How can a small protein grip a surface where oily side chains lie among charged ones? The target, a phosphagen kinase C-terminal domain-containing protein from Eubacteriales, poses this problem across a site made of helices and loops. A binder must cover nonpolar patches without cutting nearby charges off from water or a partner.

Target sequence: MHKWYQEAGEQNDVVISTRVRLARSLPGYPYPKRMNAAGRQQVEQMIYEAATNENAAVGHQFAYWRMEDIGRTDGLSLAERRLVQPDFPADRMGGLLVTQDESLSLLVNGEDHLRIQVFRAGMELESAYAEADHLDTILDKELHFAFDPKLGYLTQDPANLGTGMRASVLLHLPALHESGSIGRIAAGLAKLGLVLEEEPFDPSNEEEQTSRYLLSNRLTLGLNEEEALRNLKSIAQQLLVQERTARLSLAEKLEMQDAVSRALGVLQSAKMLGEQELPDLLYRVRLGIAAGLISGVGVEKIDALLMELQPATLTLACGRRLSQSQRDGLRAEVVQRVLG

Starting minibinder, 93 residues: GPEEIFEAMMKEIEEAPEDEKEKVALKNLDKLMEMVKKQFKKDEEDADDDDEEERRHGRRYFRPSEKFKALYPYAIAIFQVVLQIVVKQDLQS

Folding the sequences together gives this model.
Amino acid sequence: MHKWYQEAGEQNDVVISTRVRLARSLPGYPYPKRMNAAGRQQVEQMIYEAATNENAAVGHQFAYWRMEDIGRTDGLSLAERRLVQPDFPADRMGGLLVTQDESLSLLVNGEDHLRIQVFRAGMELESAYAEADHLDTILDKELHFAFDPKLGYLTQDPANLGTGMRASVLLHLPALHESGSIGRIAAGLAKLGLVLEEEPFDPSNEEEQTSRYLLSNRLTLGLNEEEALRNLKSIAQQLLVQERTARLSLAEKLEMQDAVSRALGVLQSAKMLGEQELPDLLYRVRLGIAAGLISGVGVEKIDALLMELQPATLTLACGRRLSQSQRDGLRAEVVQRVLG
Amino acid sequence: GPEEIFEAMMKEIEEAPEDEKEKVALKNLDKLMEMVKKQFKKDEEDADDDDEEERRHGRRYFRPSEKFKALYPYAIAIFQVVLQIVVKQDLQS
Repeated sequence: MHKWYQEAGEQNDVVISTRVRLARSLPGYPYPKRMNAAGRQQVEQMIYEAATNENAAVGHQFAYWRMEDIGRTDGLSLAERRLVQPDFPADRMGGLLVTQDESLSLLVNGEDHLRIQVFRAGMELESAYAEADHLDTILDKELHFAFDPKLGYLTQDPANLGTGMRASVLLHLPALHESGSIGRIAAGLAKLGLVLEEEPFDPSNEEEQTSRYLLSNRLTLGLNEEEALRNLKSIAQQLLVQERTARLSLAEKLEMQDAVSRALGVLQSAKMLGEQELPDLLYRVRLGIAAGLISGVGVEKIDALLMELQPATLTLACGRRLSQSQRDGLRAEVVQRVLG
Repeated sequence: GPEEIFEAMMKEIEEAPEDEKEKVALKNLDKLMEMVKKQFKKDEEDADDDDEEERRHGRRYFRPSEKFKALYPYAIAIFQVVLQIVVKQDLQS
């Protein structure tokens, strides 16, 4: 089944993915954490009906996941696939509408009544925003989102006031990481109202070496959506240039060539791959592909494996419960089919 | 005007000792962003009584500050100088 993260996206040697999120509130309702169950159900029904009528459903068919109806493994897999934050399924109050390819989703009764979320592989900020804005415009006609002339769209977190937009690109920056530049770059970006933070693949693995960084806007007052996206794209392109330049020097080092070769060898030969070691190995190979040390496979194949081989997601794809040993074996088998 | 302030800031960076250029650039970025934020707050206070929401396709959009828009690109340009300084120093070390 086709998913957005399987696409060969623009600039994907550095830019793994793009996300645009619009946060919205319904007038006359408390924020979700202050609503009772009847209020949350009422808001859920209003949003569901607005999102699924003929005017809103143009070109989209939503699957609907109510957090009260799903099992623990389902909730963990939704979080693994970046559709929800990890705590969203646990409170069992909210809902998720999602398209077949998972590129468009609506979070209902999270922090805000509604968050519209669009993903793209690679650098596609304008395309992601255009889709989010289109649905937002249709839904606003039905729901009349809460809006204040001075504060813009009202949101639970004051940091989202104004546009209600959080846009981000997920970057693979191993060369800038190795040079030690990231902290000083992030400090400068913070002055601009932009955030560059390490985005761990597995937060519980303190020895992770994936060099994933999320660049996002924080400043939502004072700029409209187009200006915020233009500035974010400009900064992302400058980081991309610097990573590519630093990568040339890194790829000439024998230590780096050996690390890439060893990672590829393990991935091609191992009969079991642990969930903590796999991302480090795959991201090393990802750098090898981007640097031209590995040919015959695109980085999008690596990105798809990283998404699909996570523990809960792999378990659901198999359709039965798996021991750790069984997951490790299946992981290795799938990796060999792609890289072998 | 804003262009003159930017050019003075760039000249100060260029004239700084090599080992001070990053510090000077970051200081100037702070100054410019303080000007941007100060102008944004002033626009909100002055516009409180007469402000109109921006409209497009019958939908309301958050109205940006025009003076914020005029100044922020210069902050982006100074950051790009910071980026080049930081990366150049680290690659050469």

Every structure and binding effect described here is predicted by computation rather than measured. Each candidate is made from the template, the best design so far. Mutated positions always belong to the binder, and target residues are identified as such.

## Candidate 1

Q: In helix 3, Q84 grazes target Q242. True or false: Q to E at position 84 strengthens predicted binding.

A: True, predicted binding improves, and this becomes the template. E84 still only grazes target Q242. Binder V87 gains contact with target L176, while binder R56 and R59 lose some contacts. These shifts do not clearly explain the gain.

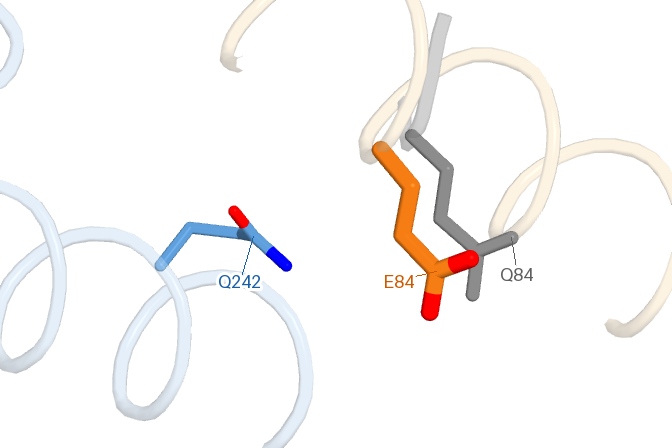
Q to E at position 84 beside target Q242, with the old side chain gray, the new one orange and target residues blue. Only one of the repeated predictions is pictured each time, with dashes for its possible hydrogen bonds; the description keeps to bonds found in a majority of the models.

## Candidate 2

Q: E22 in helix 2 forms a salt bridge with target R184, and K69 in helix 3 brushes target E227. With E to M at position 22 and K to D at position 69, would you expect a stronger or weaker binder?

A: Weaker, by prediction, so the template stays. M22 hardly reaches target R184, and D69 presses a negative charge against target E227. Either the lost bridge or the repulsion could be responsible.

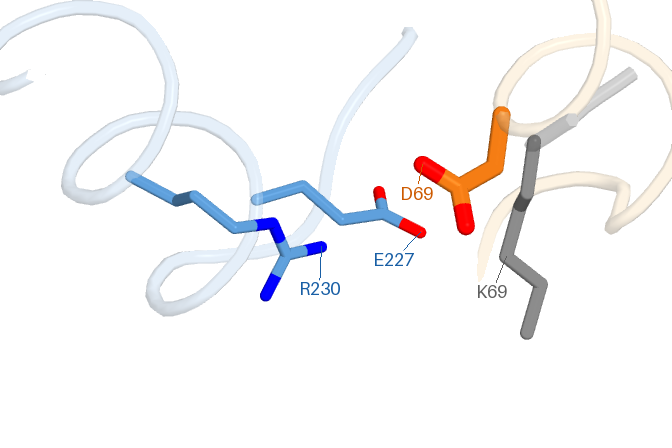
K to D at position 69, with target E227 and R230.

## Candidate 3

Q: Loop residue R60 skims target F147 and P149, while L83 in helix 3 nestles among target I185, Q238, L239 and Q242. Would R to F at position 60 with L to Y at position 83 be an upgrade for predicted binding?

A: No, a large predicted downgrade, and neither is kept. The binder cannot be placed reliably, so its new contacts are unknown. Tyrosine may be too bulky for the leucine's niche, but its effect is not isolated.

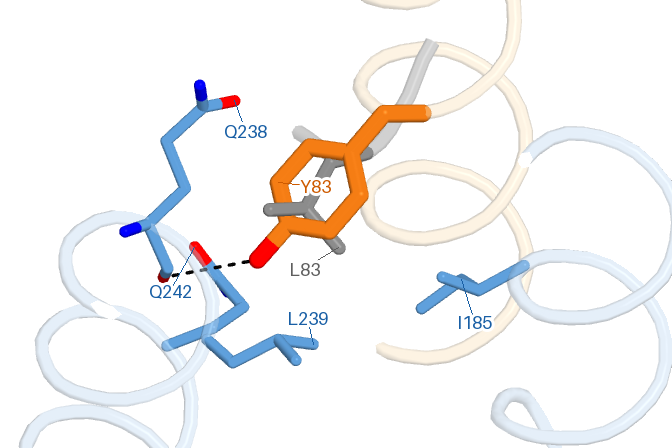
L to Y at position 83, with target I185, Q238, L239 and Q242.

## Candidate 4

Q: K37 in helix 2 rests on target L221, and loop residue R55 has no lasting target contact. How would K to E at position 37 and R to K at position 55 change modelled engagement?

A: They leave modelled engagement about the same, and the template stands. E37 still meets target L221, K55 stays free, and binder H57 gains a hydrogen bond to target T137. The leucine contact probably depends little on charge.

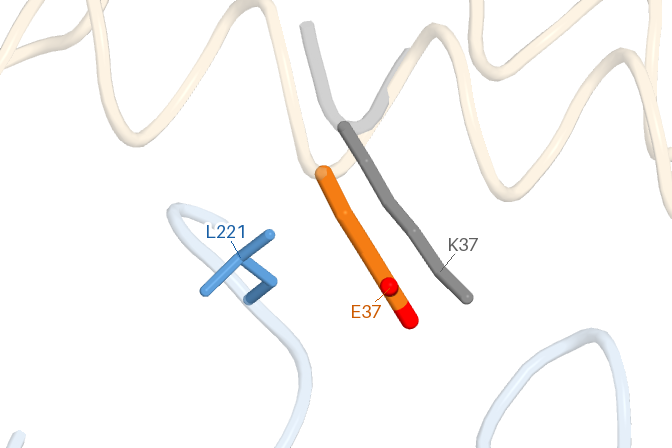
K to E at position 37, with target L221.

## Candidate 5

Q: In helix 3, Y72 lies against target L223 and V86 against target R184. True or false: Y to D at position 72 with V to I at position 86 strengthens predicted binding.

A: False; predicted binding gets weaker, and the pair is dropped. I86 spreads over target S181, R184 and I185, but D72 gives up the leucine contact and sits near target E227. Trading an aromatic ring for a repelling charge plausibly outweighs the added packing.

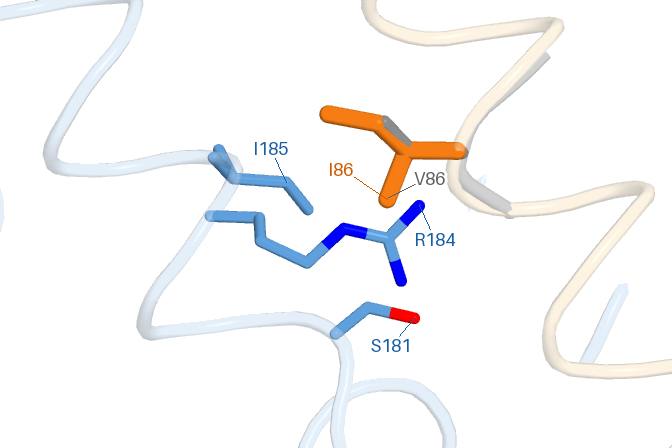
V to I at position 86, with target S181, R184 and I185.

## Candidate 6

Q: E22 pairs with target R184, and V87 in helix 3 touches target L176 and Q242. After E to H at position 22 and V to L at position 87, would you expect a stronger or weaker binder?

A: Far weaker in the prediction, so the template holds. H22 touches target R184 without the salt bridge, and L87 keeps the valine's partners. Lost charge pairing, crowding by the longer leucine, or both may be to blame.

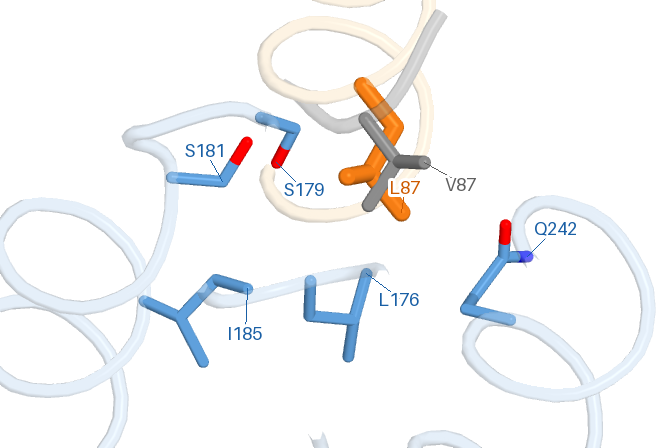
V to L at position 87, with target L176, S179, S181, I185 and Q242.

## Candidate 7

Q: Loop residue Y61 leans on target F147 and Y153, and V86 on target R184. Suppose the mutations are Y to M at position 61 and V to H at position 86. Is that a predicted upgrade?

A: No, the prediction is more of a wash, and neither is carried forward. M61 contacts target F147 and G152, while H86 hydrogen-bonds to target R184 and reaches target I185. Both may be tolerated, or their effects may cancel.

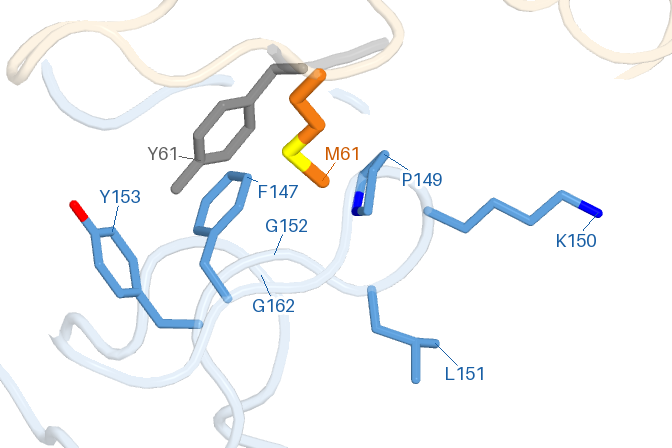
Y to M at position 61, with target residues including F147, G152 and Y153.

## Candidate 8

Q: Loop residue R59 makes a salt bridge to target D140, hydrogen-bonds to the backbone of target F145 and touches target F147. F79 in helix 3 covers target G188, L189, L192 and I235. How would R to K at position 59 and F to P at position 79 change modelled engagement?

A: They weaken modelled engagement greatly and are discarded. No dependable bound arrangement emerges. Proline removes the aromatic ring and may kink the helix, though the lysine could also contribute.

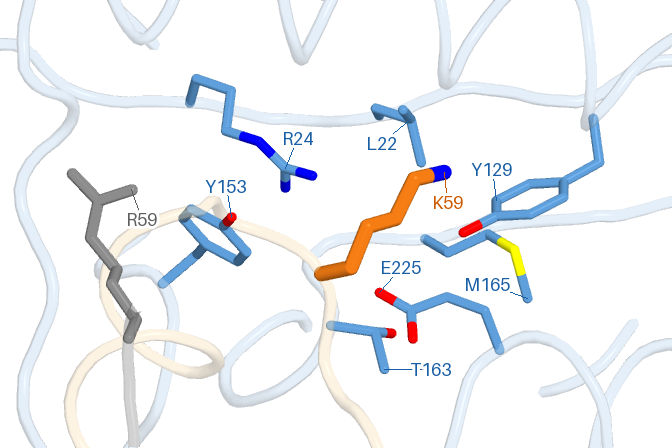
R to K at position 59, overlaid on the template's pose, with target residues including R24, Y153 and E225.

## Candidate 9

Q: F68 in helix 3 contacts target L221 and L223, and V87 contacts target L176 and Q242. True or false: F to D at position 68 with V to L at position 87 strengthens predicted binding.

A: False; predicted binding weakens, and the template remains. D68 has no stable partner, while L87 retains the valine's. Binder I76 and L91 lose contact with target I235 and A246 respectively, suggesting that one or both mutations unsettle helix 3.

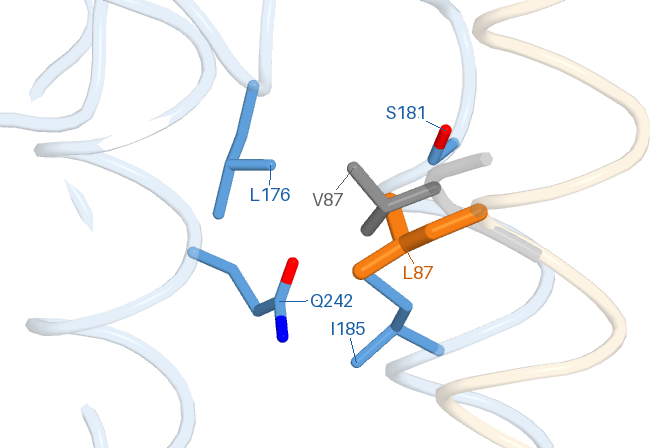
V to L at position 87, with target L176, S181, I185 and Q242.

## Candidate 10

Q: F68 sits against target L221 and L223. With only F to Q at position 68, would you expect a stronger or weaker binder?

A: Neither; predicted binding is comparable, and F68 stays. Q68 just brushes target G222, while binder Y61 gains contacts with target G152, G162 and T163. The ring at position 68 appears dispensable, perhaps because the loop compensates.

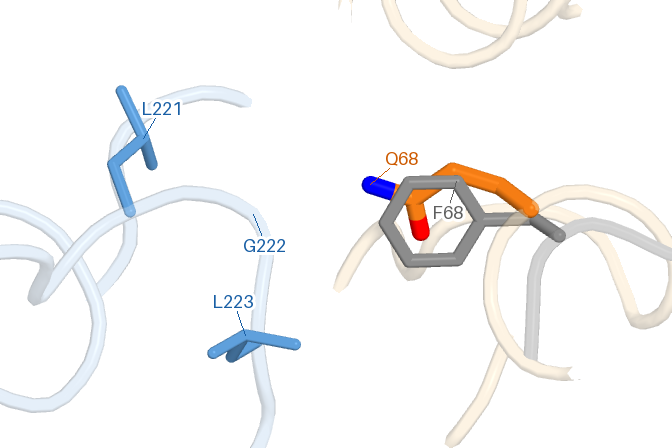
F to Q at position 68, with target L221, G222 and L223.

## Candidate 11

Q: M33 in helix 2 lies on target K191 and L192, and F68 on target L221 and L223. Would swapping M to L at position 33 and F to D at position 68 upgrade predicted binding?

A: No, it is a steep predicted downgrade and is not kept. L33 retains both partners, but D68 finds none, and binder L29, D30 and F40 lose packing along helix 2. Since glutamine is tolerated at position 68, aspartate's charge or leucine's branched shape seems a likelier cause than the missing ring.

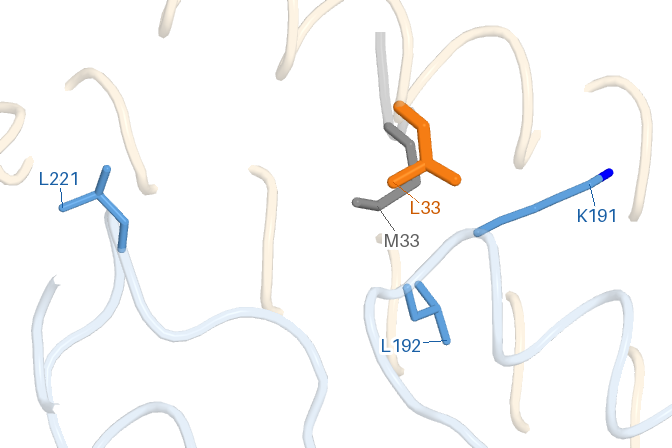
M to L at position 33, with target K191, L192 and L221.

## Candidate 12

Q: L83 fits among target I185, Q238, L239 and Q242. How would L to Q at position 83 change modelled engagement?

A: It weakens modelled engagement sharply, so leucine stays. Q83 gains a hydrogen bond to target Q238 but loses target L239. The bond probably cannot repay the cost of burying a polar amide. Together with the tyrosine candidate, this suggests a niche suited to a medium-sized nonpolar side chain.

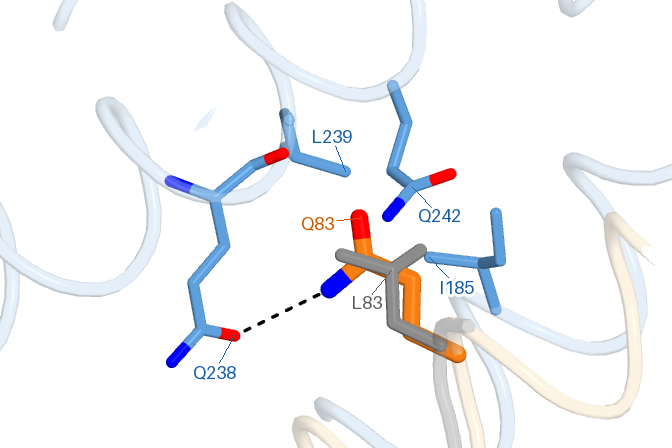
L to Q at position 83, with target I185, Q238, L239 and Q242.

## Candidate 13

Q: F79 spans target G188, L189, L192 and I235. True or false: F to K at position 79 strengthens predicted binding.

A: False; predicted binding is far weaker, and F79 remains. The binder's placement is too uncertain to assign contacts. Lysine likely suits this oily patch poorly and, like proline, cannot replace the ring's broad face.

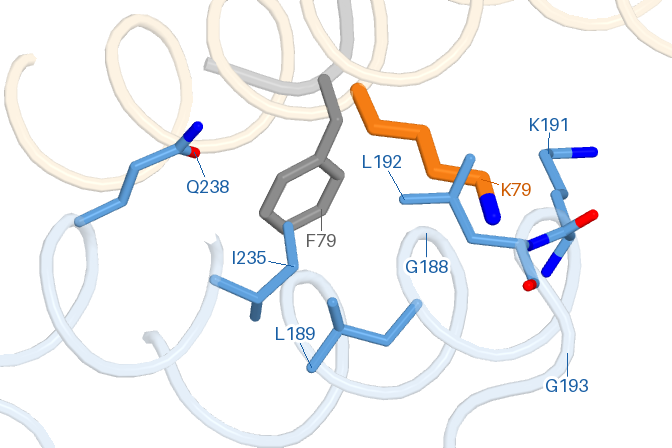
F to K at position 79, overlaid on the template's pose, with target residues including G188, L189, L192 and I235.

## Candidate 14

Q: Y61 touches target F147 and Y153, and V86 touches target R184. Given Y to W at position 61 and V to I at position 86, would you expect a stronger or weaker binder?

A: Stronger, by prediction, and both enter the template. W61 covers target F147, G152, G162 and T163, and I86 meets target S181, R184 and I185. The larger side chains probably fill more of the surface. I86 also appears in the unsuccessful candidate 5, and neither mutation is tested alone.

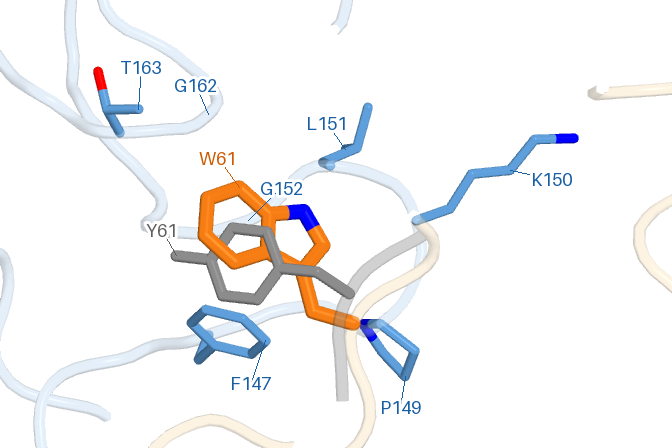
Y to W at position 61, with target residues including F147, G152, G162 and T163.

## Candidate 15

Q: P73 and V82 in helix 3 make no consistent target contact. Suppose the mutations are P to D at position 73 and V to L at position 82. Would that upgrade predicted binding?

A: Yes, a predicted upgrade, and both are kept. D73 only grazes target N231, and L82 has no lasting partner, though binder R63 gains a salt bridge to target E227. Direct contacts explain little. Both replacements are generally more at home within a helix, so they may steady helix 3.

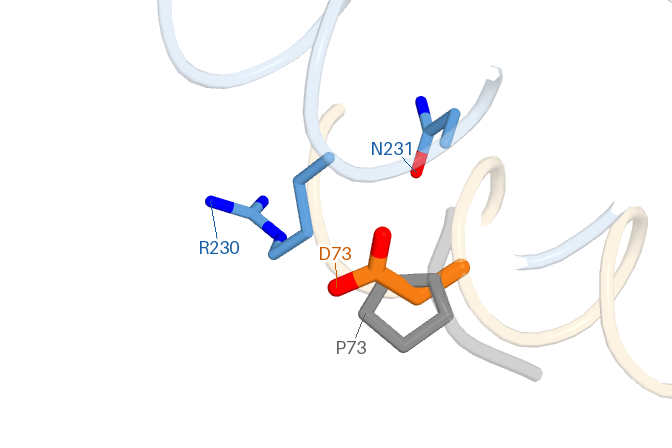
P to D at position 73, with target R230 and N231.

## What the target wants

Candidate 15 is the best design overall, with far better predicted binding than the start. It carries Y to W at position 61, P to D at position 73, V to L at position 82, Q to E at position 84 and V to I at position 86.

Final sequence: GPEEIFEAMMKEIEEAPEDEKEKVALKNLDKLMEMVKKQFKKDEEDADDDDEEERRHGRRWFRPSEKFKALYDYAIAIFQVLLEIIVKQDLQS

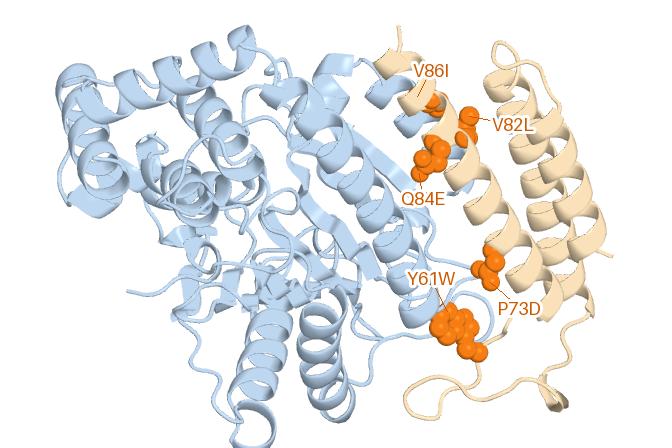
The final complex, with the target pale blue, the binder pale orange and side chains that differ from the start as orange spheres.

The predictions favor a nonpolar face on binder helix 3, anchored by an aromatic F79 and an aliphatic L83. They also favor E84, and two pairs whose members cannot be credited separately: W61 with I86 for broader packing, and D73 with L82, possibly for a steadier helix.

Around that core, the favored designs keep binder E22 paired with target R184, R59 with target D140 and K69 with target E227, along with an aromatic Y72 and a compact V87, although this evidence comes from paired mutations. Binder position 68 tolerates neutral glutamine. The predictions argue most clearly against lysine at position 79 and glutamine at 83, and more tentatively against proline at 79, tyrosine at 83, leucine at 33 or 87, and aspartate at 68, 69 or 72.